Biochemist: The target is the flagellar FliJ protein of Enterococcus rivorum: MGEQVLRKKLLGIAEAQDENRQDIRLQEENIAQLDSIYTQQNQFFNELQGKWQEHELGSYLAEARDELNYCQQKSLELVTDEMEQFLYEKKNLVDQEEKATEELRFFLSAPSDKKEELKDVY

The starting minibinder is: MRRRRLARVLQFLLDNLRSFLEPVETILGFLSGRRSGSPEDTEFERELRNVFDPWWKKIQDLIDTIIRRFLRERR

Predicted starting complex, target first:
Amino acid sequence: MGEQVLRKKLLGIAEAQDENRQDIRLQEENIAQLDSIYTQQNQFFNELQGKWQEHELGSYLAEARDELNYCQQKSLELVTDEMEQFLYEKKNLVDQEEKATEELRFFLSAPSDKKEELKDVY
Amino acid sequence: MRRRRLARVLQFLLDNLRSFLEPVETILGFLSGRRSGSPEDTEFERELRNVFDPWWKKIQDLIDTIIRRFLRERR
Repeated sequence: MGEQVLRKKLLGIAEAQDENRQDIRLQEENIAQLDSIYTQQNQFFNELQGKWQEHELGSYLAEARDELNYCQQKSLELVTDEMEQFLYEKKNLVDQEEKATEELRFFLSAPSDKKEELKDVY
Repeated sequence: MRRRRLARVLQFLLDNLRSFLEPVETILGFLSGRRSGSPEDTEFERELRNVFDPWWKKIQDLIDTIIRRFLRERR
């Protein structure tokens, strides 16, 4: 009875870990795609500014570059913040798994009357 | 909550696209107003396409992915 409760808890933790792992993988792909997009934007804009820097449009290009950089920064902050949340949840799930595993190990190694005590705690 | 985060990422991506495309359109409009067929203007337009087309494809793919995730969450 207490053993089944602990094993069900571990199964739920494993399912959450699988979902978390998938979330991390997808977010890594999103960050890589954004980085590739922004790297190409920056390379193109470097060429544009180099060609037109001393032209009357040079100050316009400098202001446009600042706005571009701002949008790049904000989008990357959002996806990075979400990744940090996934990594924090990963740590939480590992801690939960370790605790539940230790509780199951103690339950399985205890004499029968101690198993009744551990069951009452839960 | 994931739906709101997807919408915010999409909004900044669209703002990024506007901030990128407006300078490009301004330069092209300036060149078109000069009615220039010079080798320098032709070379710039070719360089623009060589960089822009692959970049635009990546943007479209990312937007499609975000929209599909957004629509799936509406189910």

Structural biologist: All the structures and outcomes we discuss are computed predictions, unverified by measurement.

Biochemist: How do you rate alanine in place of the binder's Phe44, with asparagine in place of its Pro54?

Structural biologist: Harmful, most likely, so the starting design remains our reference. Binder Phe44 rests against target Lys51, while Pro54 has no lasting contact. The variant cannot be placed reliably on the target, so its contacts offer no explanation.

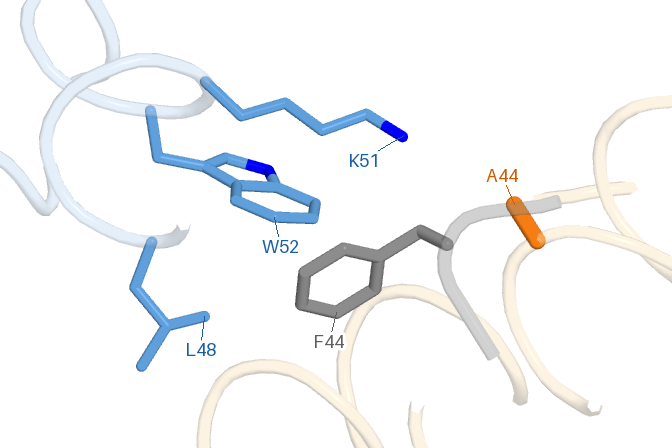
Alanine in place of binder Phe44, with the old side chain gray, the new one orange, and target Leu48, Lys51 and Trp52 blue. Only one of the repeated predictions is pictured each time, with dashes for its possible hydrogen bonds; the text counts only contacts that most of the models share.

Biochemist: How does valine in place of binder Phe44 compare, on its own?

Structural biologist: It probably underperforms the reference, and is dropped. Again no dependable binding arrangement emerges. I infer that a small side chain cannot replace the ring lying against target Lys51.

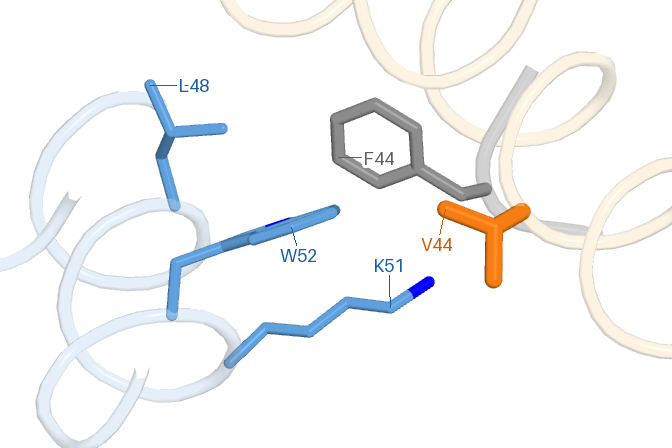
Valine in place of binder Phe44, overlaid on the earlier pose, near target Leu48, Lys51 and Trp52.

Biochemist: Is binding gained or reduced with valine in place of binder Leu48?

Structural biologist: Gained, in the prediction, making this the reference. The leucine touches target Phe44, whereas valine meets target Leu48, and binder Glu47 gains a salt bridge to target Lys51. The shorter side chain may let the helices settle differently.

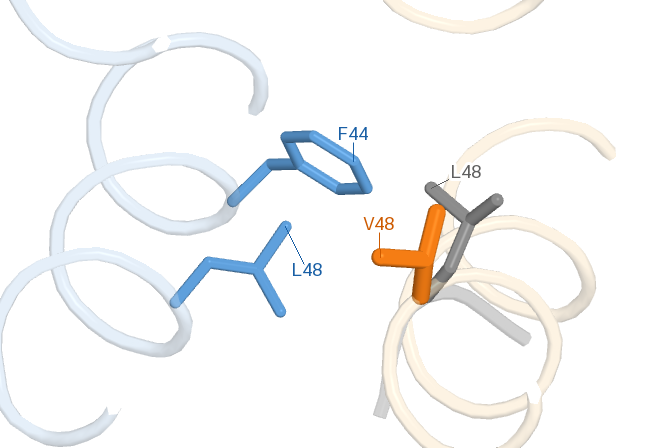
Valine in place of binder Leu48, with the old binder overlaid on the new pose, near target Phe44 and Leu48.

Biochemist: Which way does binding move with valine in place of binder Pro23, tyrosine in place of Phe44, asparagine in place of Thr65 and leucine in place of Ile66?

Structural biologist: Upward, as modelled, and all four carry forward. Position 23 keeps target Tyr60 and trades Ala64 for Phe45. The ring at 44, against target Trp52, His55 and Leu57 in the reference, moves to Leu48 and Lys51. Binder Asn65 and Leu66 only graze the target. Removing a helical proline may help, but no substitution is isolated.

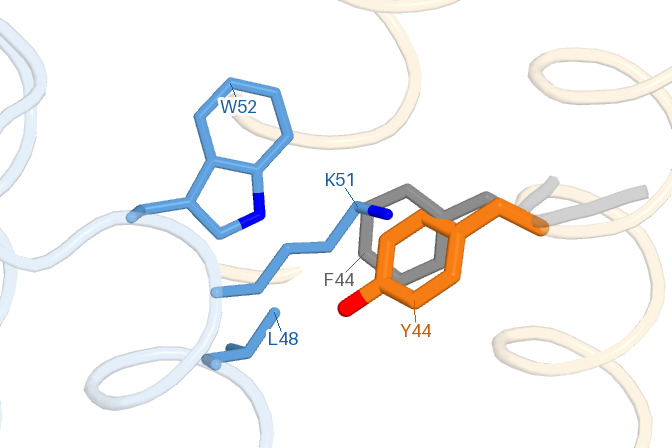
Tyrosine in place of binder Phe44, with the old binder overlaid on the new pose, near target Leu48, Lys51 and Trp52.

Biochemist: How do you rate methionine in place of binder Ile59?

Structural biologist: Beneficial, most likely, and it is kept. Both residues lie against target Ile37. Flexible methionine may let its neighbours adjust: binder Trp55 switches its hydrogen bond from the target's Ile37 backbone to Gln41, and binder Lys58 gains one to target Gln40.

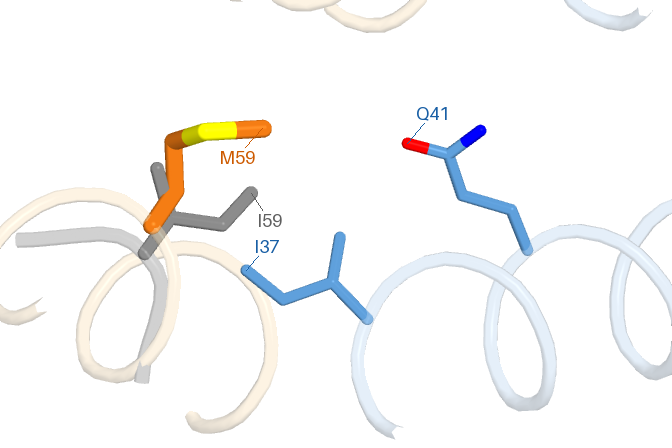
Methionine in place of binder Ile59, near target Ile37 and Gln41.

Biochemist: Evaluate glutamine in place of binder Asn16, with histidine in place of Arg72.

Structural biologist: It probably falls far below the reference, which stays. Gln16 keeps the hydrogen bond to target Gln41 and adds one to Gln72, but leaves Leu68. His72 loses a faint touch on target Leu26, and binder Arg5 loses its salt bridge to target Glu82. The longer amide may disturb the wider fit, though either substitution could be responsible.

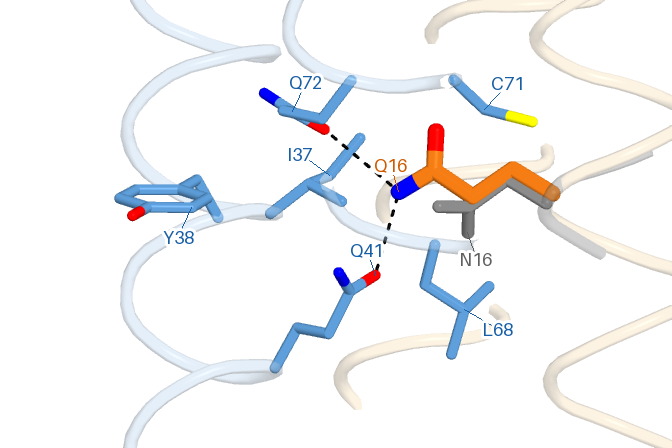
Glutamine in place of binder Asn16, near target Gln41, Leu68, Cys71 and Gln72.

Biochemist: Is binding gained or reduced with asparagine in place of binder Phe12?

Structural biologist: Greatly reduced, by prediction, so phenylalanine stays. Its ring covers target Lys74 and Leu78. Asparagine instead hydrogen-bonds to target Ser75 and the Cys71 backbone, and binder Arg5 loses its salt bridge. Polar bonds, which compete with water, apparently cannot repay the lost nonpolar contact.

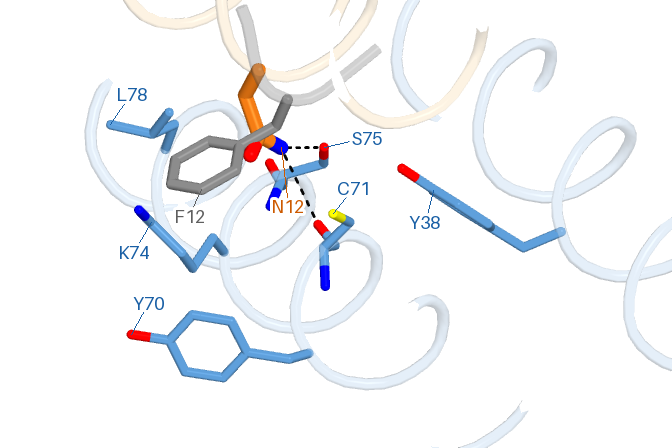
Asparagine in place of binder Phe12, near target Cys71, Lys74, Ser75 and Leu78.

Biochemist: Where does binding go with leucine in place of binder Val9 and threonine in place of Ser19?

Structural biologist: Upward, as computed, giving a new reference. Leu9 keeps target Val79 and trades Leu78 for Ser75. Thr19 keeps target Leu68, adding Ala64 and a hydrogen bond to Glu67. Both are slightly larger, and either may fill the interface better.

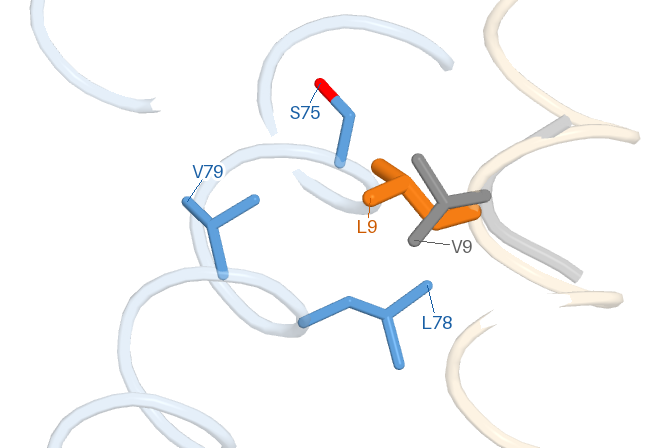
Leucine in place of binder Val9, near target Ser75, Leu78 and Val79.

Biochemist: Rate glutamate in place of binder Phe30.

Structural biologist: Neutral, most likely, so the reference stands. Glutamate still lies along target Trp52, His55 and Leu57, and adds a hydrogen bond to His55, while binder Thr26 loses one to target Tyr60. A ring seems unnecessary here.

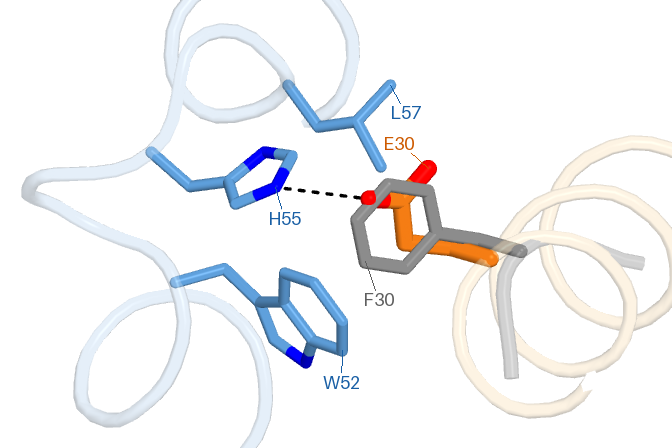
Glutamate in place of binder Phe30, near target Trp52, His55 and Leu57.

Biochemist: How does glutamine in place of binder Phe30 compare, with alanine in place of Leu62?

Structural biologist: It probably matches the reference, and neither is kept. Gln30 retains target Trp52 and Leu57 but not His55. Leu62 spans target Asn30, Gln33, Leu34 and Ile37, whereas alanine reaches only Gln33. Binder Leu13 now meets target Leu34, perhaps compensating.

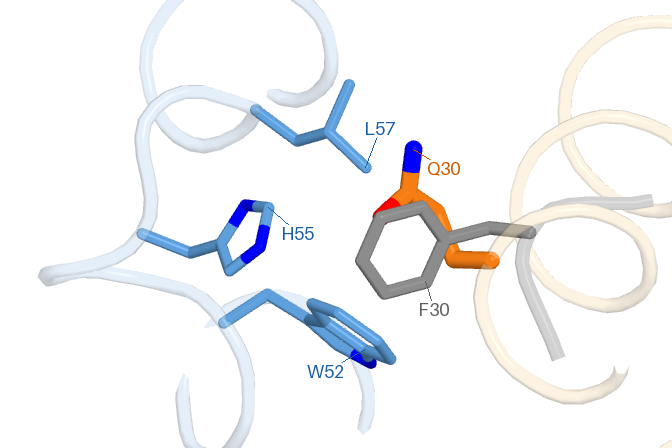
Glutamine in place of binder Phe30, near target Trp52, His55 and Leu57.

Biochemist: Is binding gained or reduced with leucine in place of binder Phe20 and glutamine in place of Arg69?

Structural biologist: Gained, in the model, and both join the reference. Leu20 keeps target Phe44 and Phe45 while releasing Gln41. Position 69 gives up a hydrogen bond to target Gln27 and a salt bridge to Glu82, instead touching Leu26 and hydrogen-bonding to Asn30. Leucine may fit the aromatic patch more comfortably, but the effects cannot be separated.

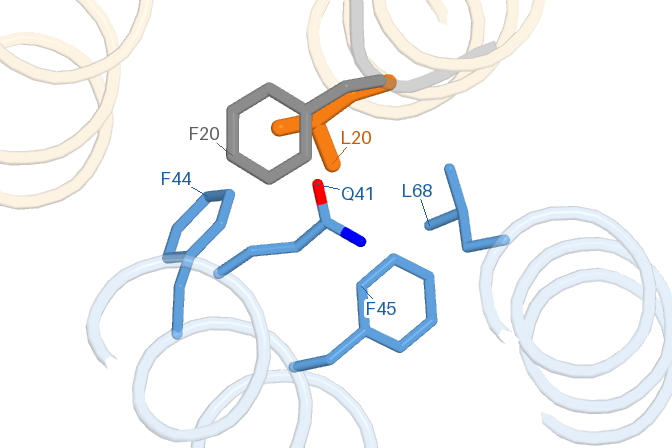
Leucine in place of binder Phe20, near target Gln41, Phe44, Phe45 and Leu68.

Biochemist: In what direction, if any, does binding move with asparagine in place of binder Val51 and alanine in place of Leu62?

Structural biologist: It is expected to stay put, and the reference holds. Asn51 still touches target Phe44, without valine's backbone hydrogen bond to Gln40. Ala62 again keeps only target Gln33, and binder Leu13 again picks up target Leu34, possibly cushioning the loss.

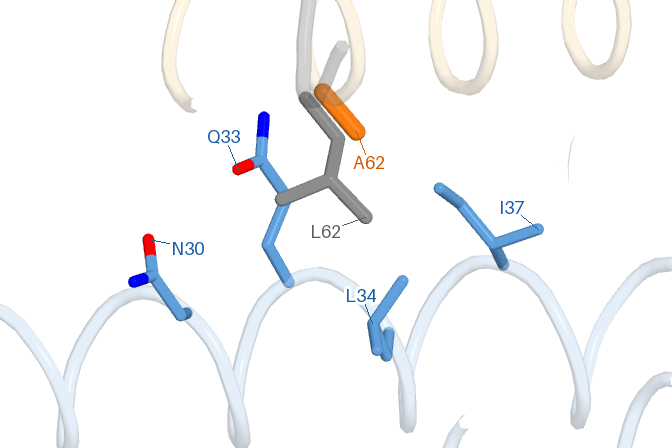
Alanine in place of binder Leu62, near target Asn30, Gln33, Leu34 and Ile37.

Biochemist: How do you rate glutamate in place of binder Arg2?

Structural biologist: Neutral, most likely, so arginine remains. It only brushes target Glu82, and glutamate finds no stable partner. The position seems too peripheral for charge reversal to matter.

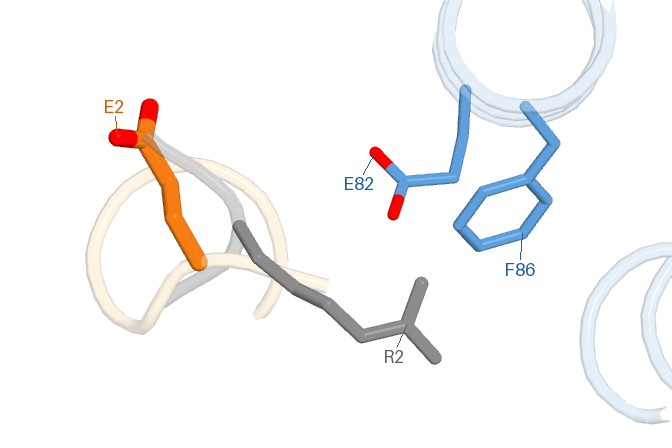
Glutamate in place of binder Arg2, near target Glu82 and Phe86.

Biochemist: Evaluate tryptophan in place of binder Arg2, glycine in place of Arg5, tyrosine in place of Glu22 and tryptophan in place of Tyr44.

Structural biologist: It probably underperforms the reference, and is set aside. Trp2 gains contact with target Gln27, Val79 and Glu82, but Gly5 forfeits the salt bridge to target Glu82 and the hydrogen bond to Gln85. Positions 22 and 44 lose hydrogen bonds to target Tyr60 and Trp52, respectively. Any of these losses could contribute.

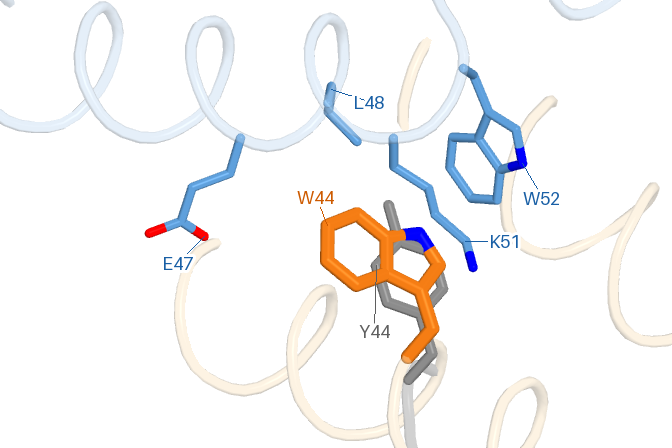
Tryptophan in place of binder Tyr44, near target Glu47, Leu48, Lys51 and Trp52.

Biochemist: Is binding gained or reduced with histidine in place of binder Arg2 and leucine in place of Phe30?

Structural biologist: Neither; predicted binding is about the same, so the reference stays. Histidine, like arginine, skims target Glu82. Leu30 keeps target Trp52 but loses His55 and Leu57, suggesting those two contacts are dispensable.

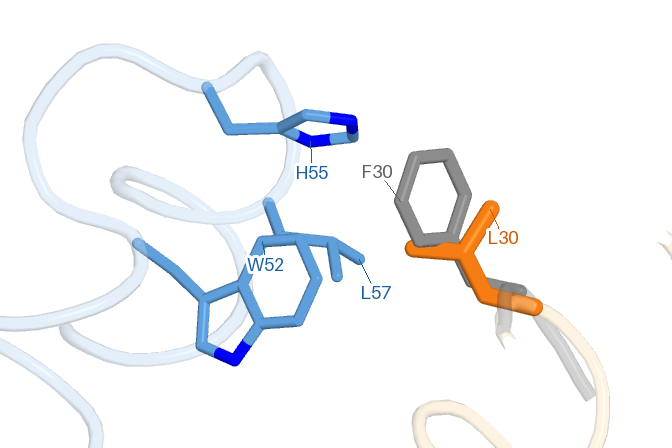
Leucine in place of binder Phe30, near target Trp52, His55 and Leu57.

Biochemist: Which way does binding move with proline in place of binder Asp15, serine in place of Asn16, alanine in place of Val23 and glutamine in place of Arg75?

Structural biologist: Downward, by prediction, so none is kept. Ser16 still hydrogen-bonds to target Gln41 but leaves Leu68 and Cys71, and Ala23 scarcely reaches target Phe45 and Tyr60. Gln75 gains a backbone hydrogen bond to target Gln22. Position 15 stays marginal beside target Cys71, though proline could distort the helix. That or the thinner packing may explain the decline.

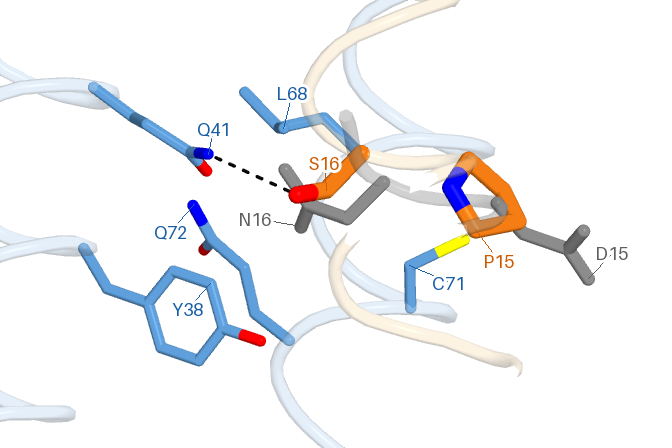
Serine in place of binder Asn16 and proline in place of Asp15, near target Gln41, Leu68 and Cys71.

Biochemist: Rate glycine in place of binder Leu9, methionine in place of Leu31, tyrosine in place of Leu66 and phenylalanine in place of Gln69.

Structural biologist: Very harmful, most likely, and the reference stands. Gly9 loses nearly all of leucine's contact with target Ser75, Leu78 and Val79, while Met31 keeps target Trp52. Tyr66 and Phe69 both leave target Asn30, though Phe69 lies against target Leu26, Gln27 and Phe86. Glycine may leave a gap and loosen the helix, but cannot be blamed alone.

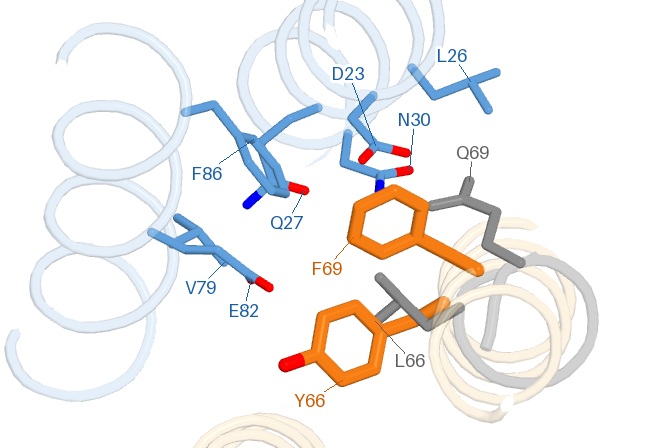
Phenylalanine in place of binder Gln69 and tyrosine in place of Leu66, near target Leu26, Gln27, Asn30, Val79 and Phe86.

Biochemist: How does histidine in place of binder Pro54 compare?

Structural biologist: It probably matches the reference, and is not adopted. Either residue merely grazes target Gln40, which may be why the exchange matters little.

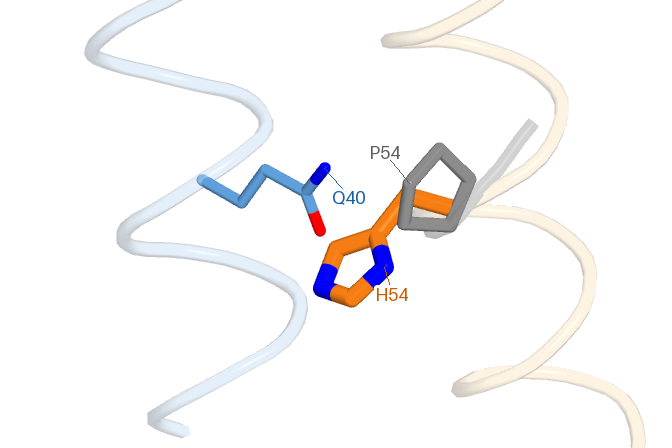
Histidine in place of binder Pro54, near target Gln40.

Biochemist: Which design is best overall?

Structural biologist: The one carrying Leu9, Thr19, Leu20, Val23, Tyr44, Val48, Met59, Asn65, Leu66 and Gln69, predicted to be far better than the start: MRRRRLARLLQFLLDNLRTLLEVVETILGFLSGRRSGSPEDTEYEREVRNVFDPWWKKMQDLIDNLIRQFLRERR

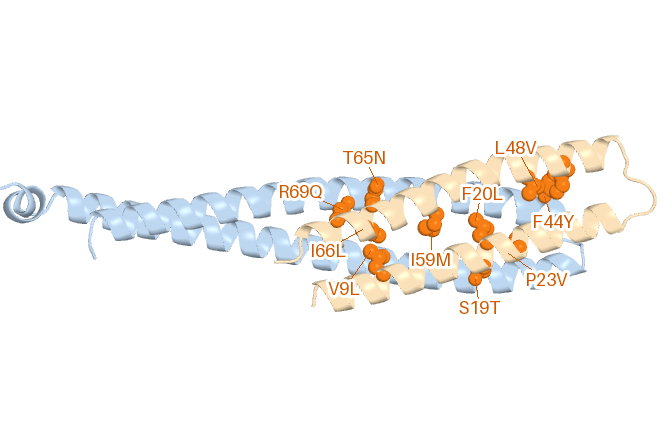
The final complex, with the target pale blue, the binder pale orange and side chains that differ from the start as orange spheres.

Biochemist: What does this target want from a binder?

Structural biologist: On the binder's first helix, the predictions favor nonpolar bulk against the target's Lys74 to Val79 stretch, most clearly Phe12, alongside Leu9. They also favor Arg5 pairing with target Glu82, Asn16 hydrogen-bonding to target Gln41, and medium aliphatic residues at 20 and 23 against target Phe44, Phe45 and Tyr60. Except for Phe12, that evidence comes from combined substitutions.

On the second helix, they favor phenylalanine or tyrosine at 44 near target Lys51 and Trp52, compact valine at 48, and methionine at 59 against target Ile37. Binder Trp55 and Lys58 also grip that area, but are never varied. Binder positions 2 and 30 look tolerant.

They disfavor small residues at binder position 44 and asparagine at 12. Less certainly, they argue against resizing Asn16 or putting glycine or proline into the first helix. A new hydrogen bond is no assurance of better predicted binding when it costs nonpolar packing.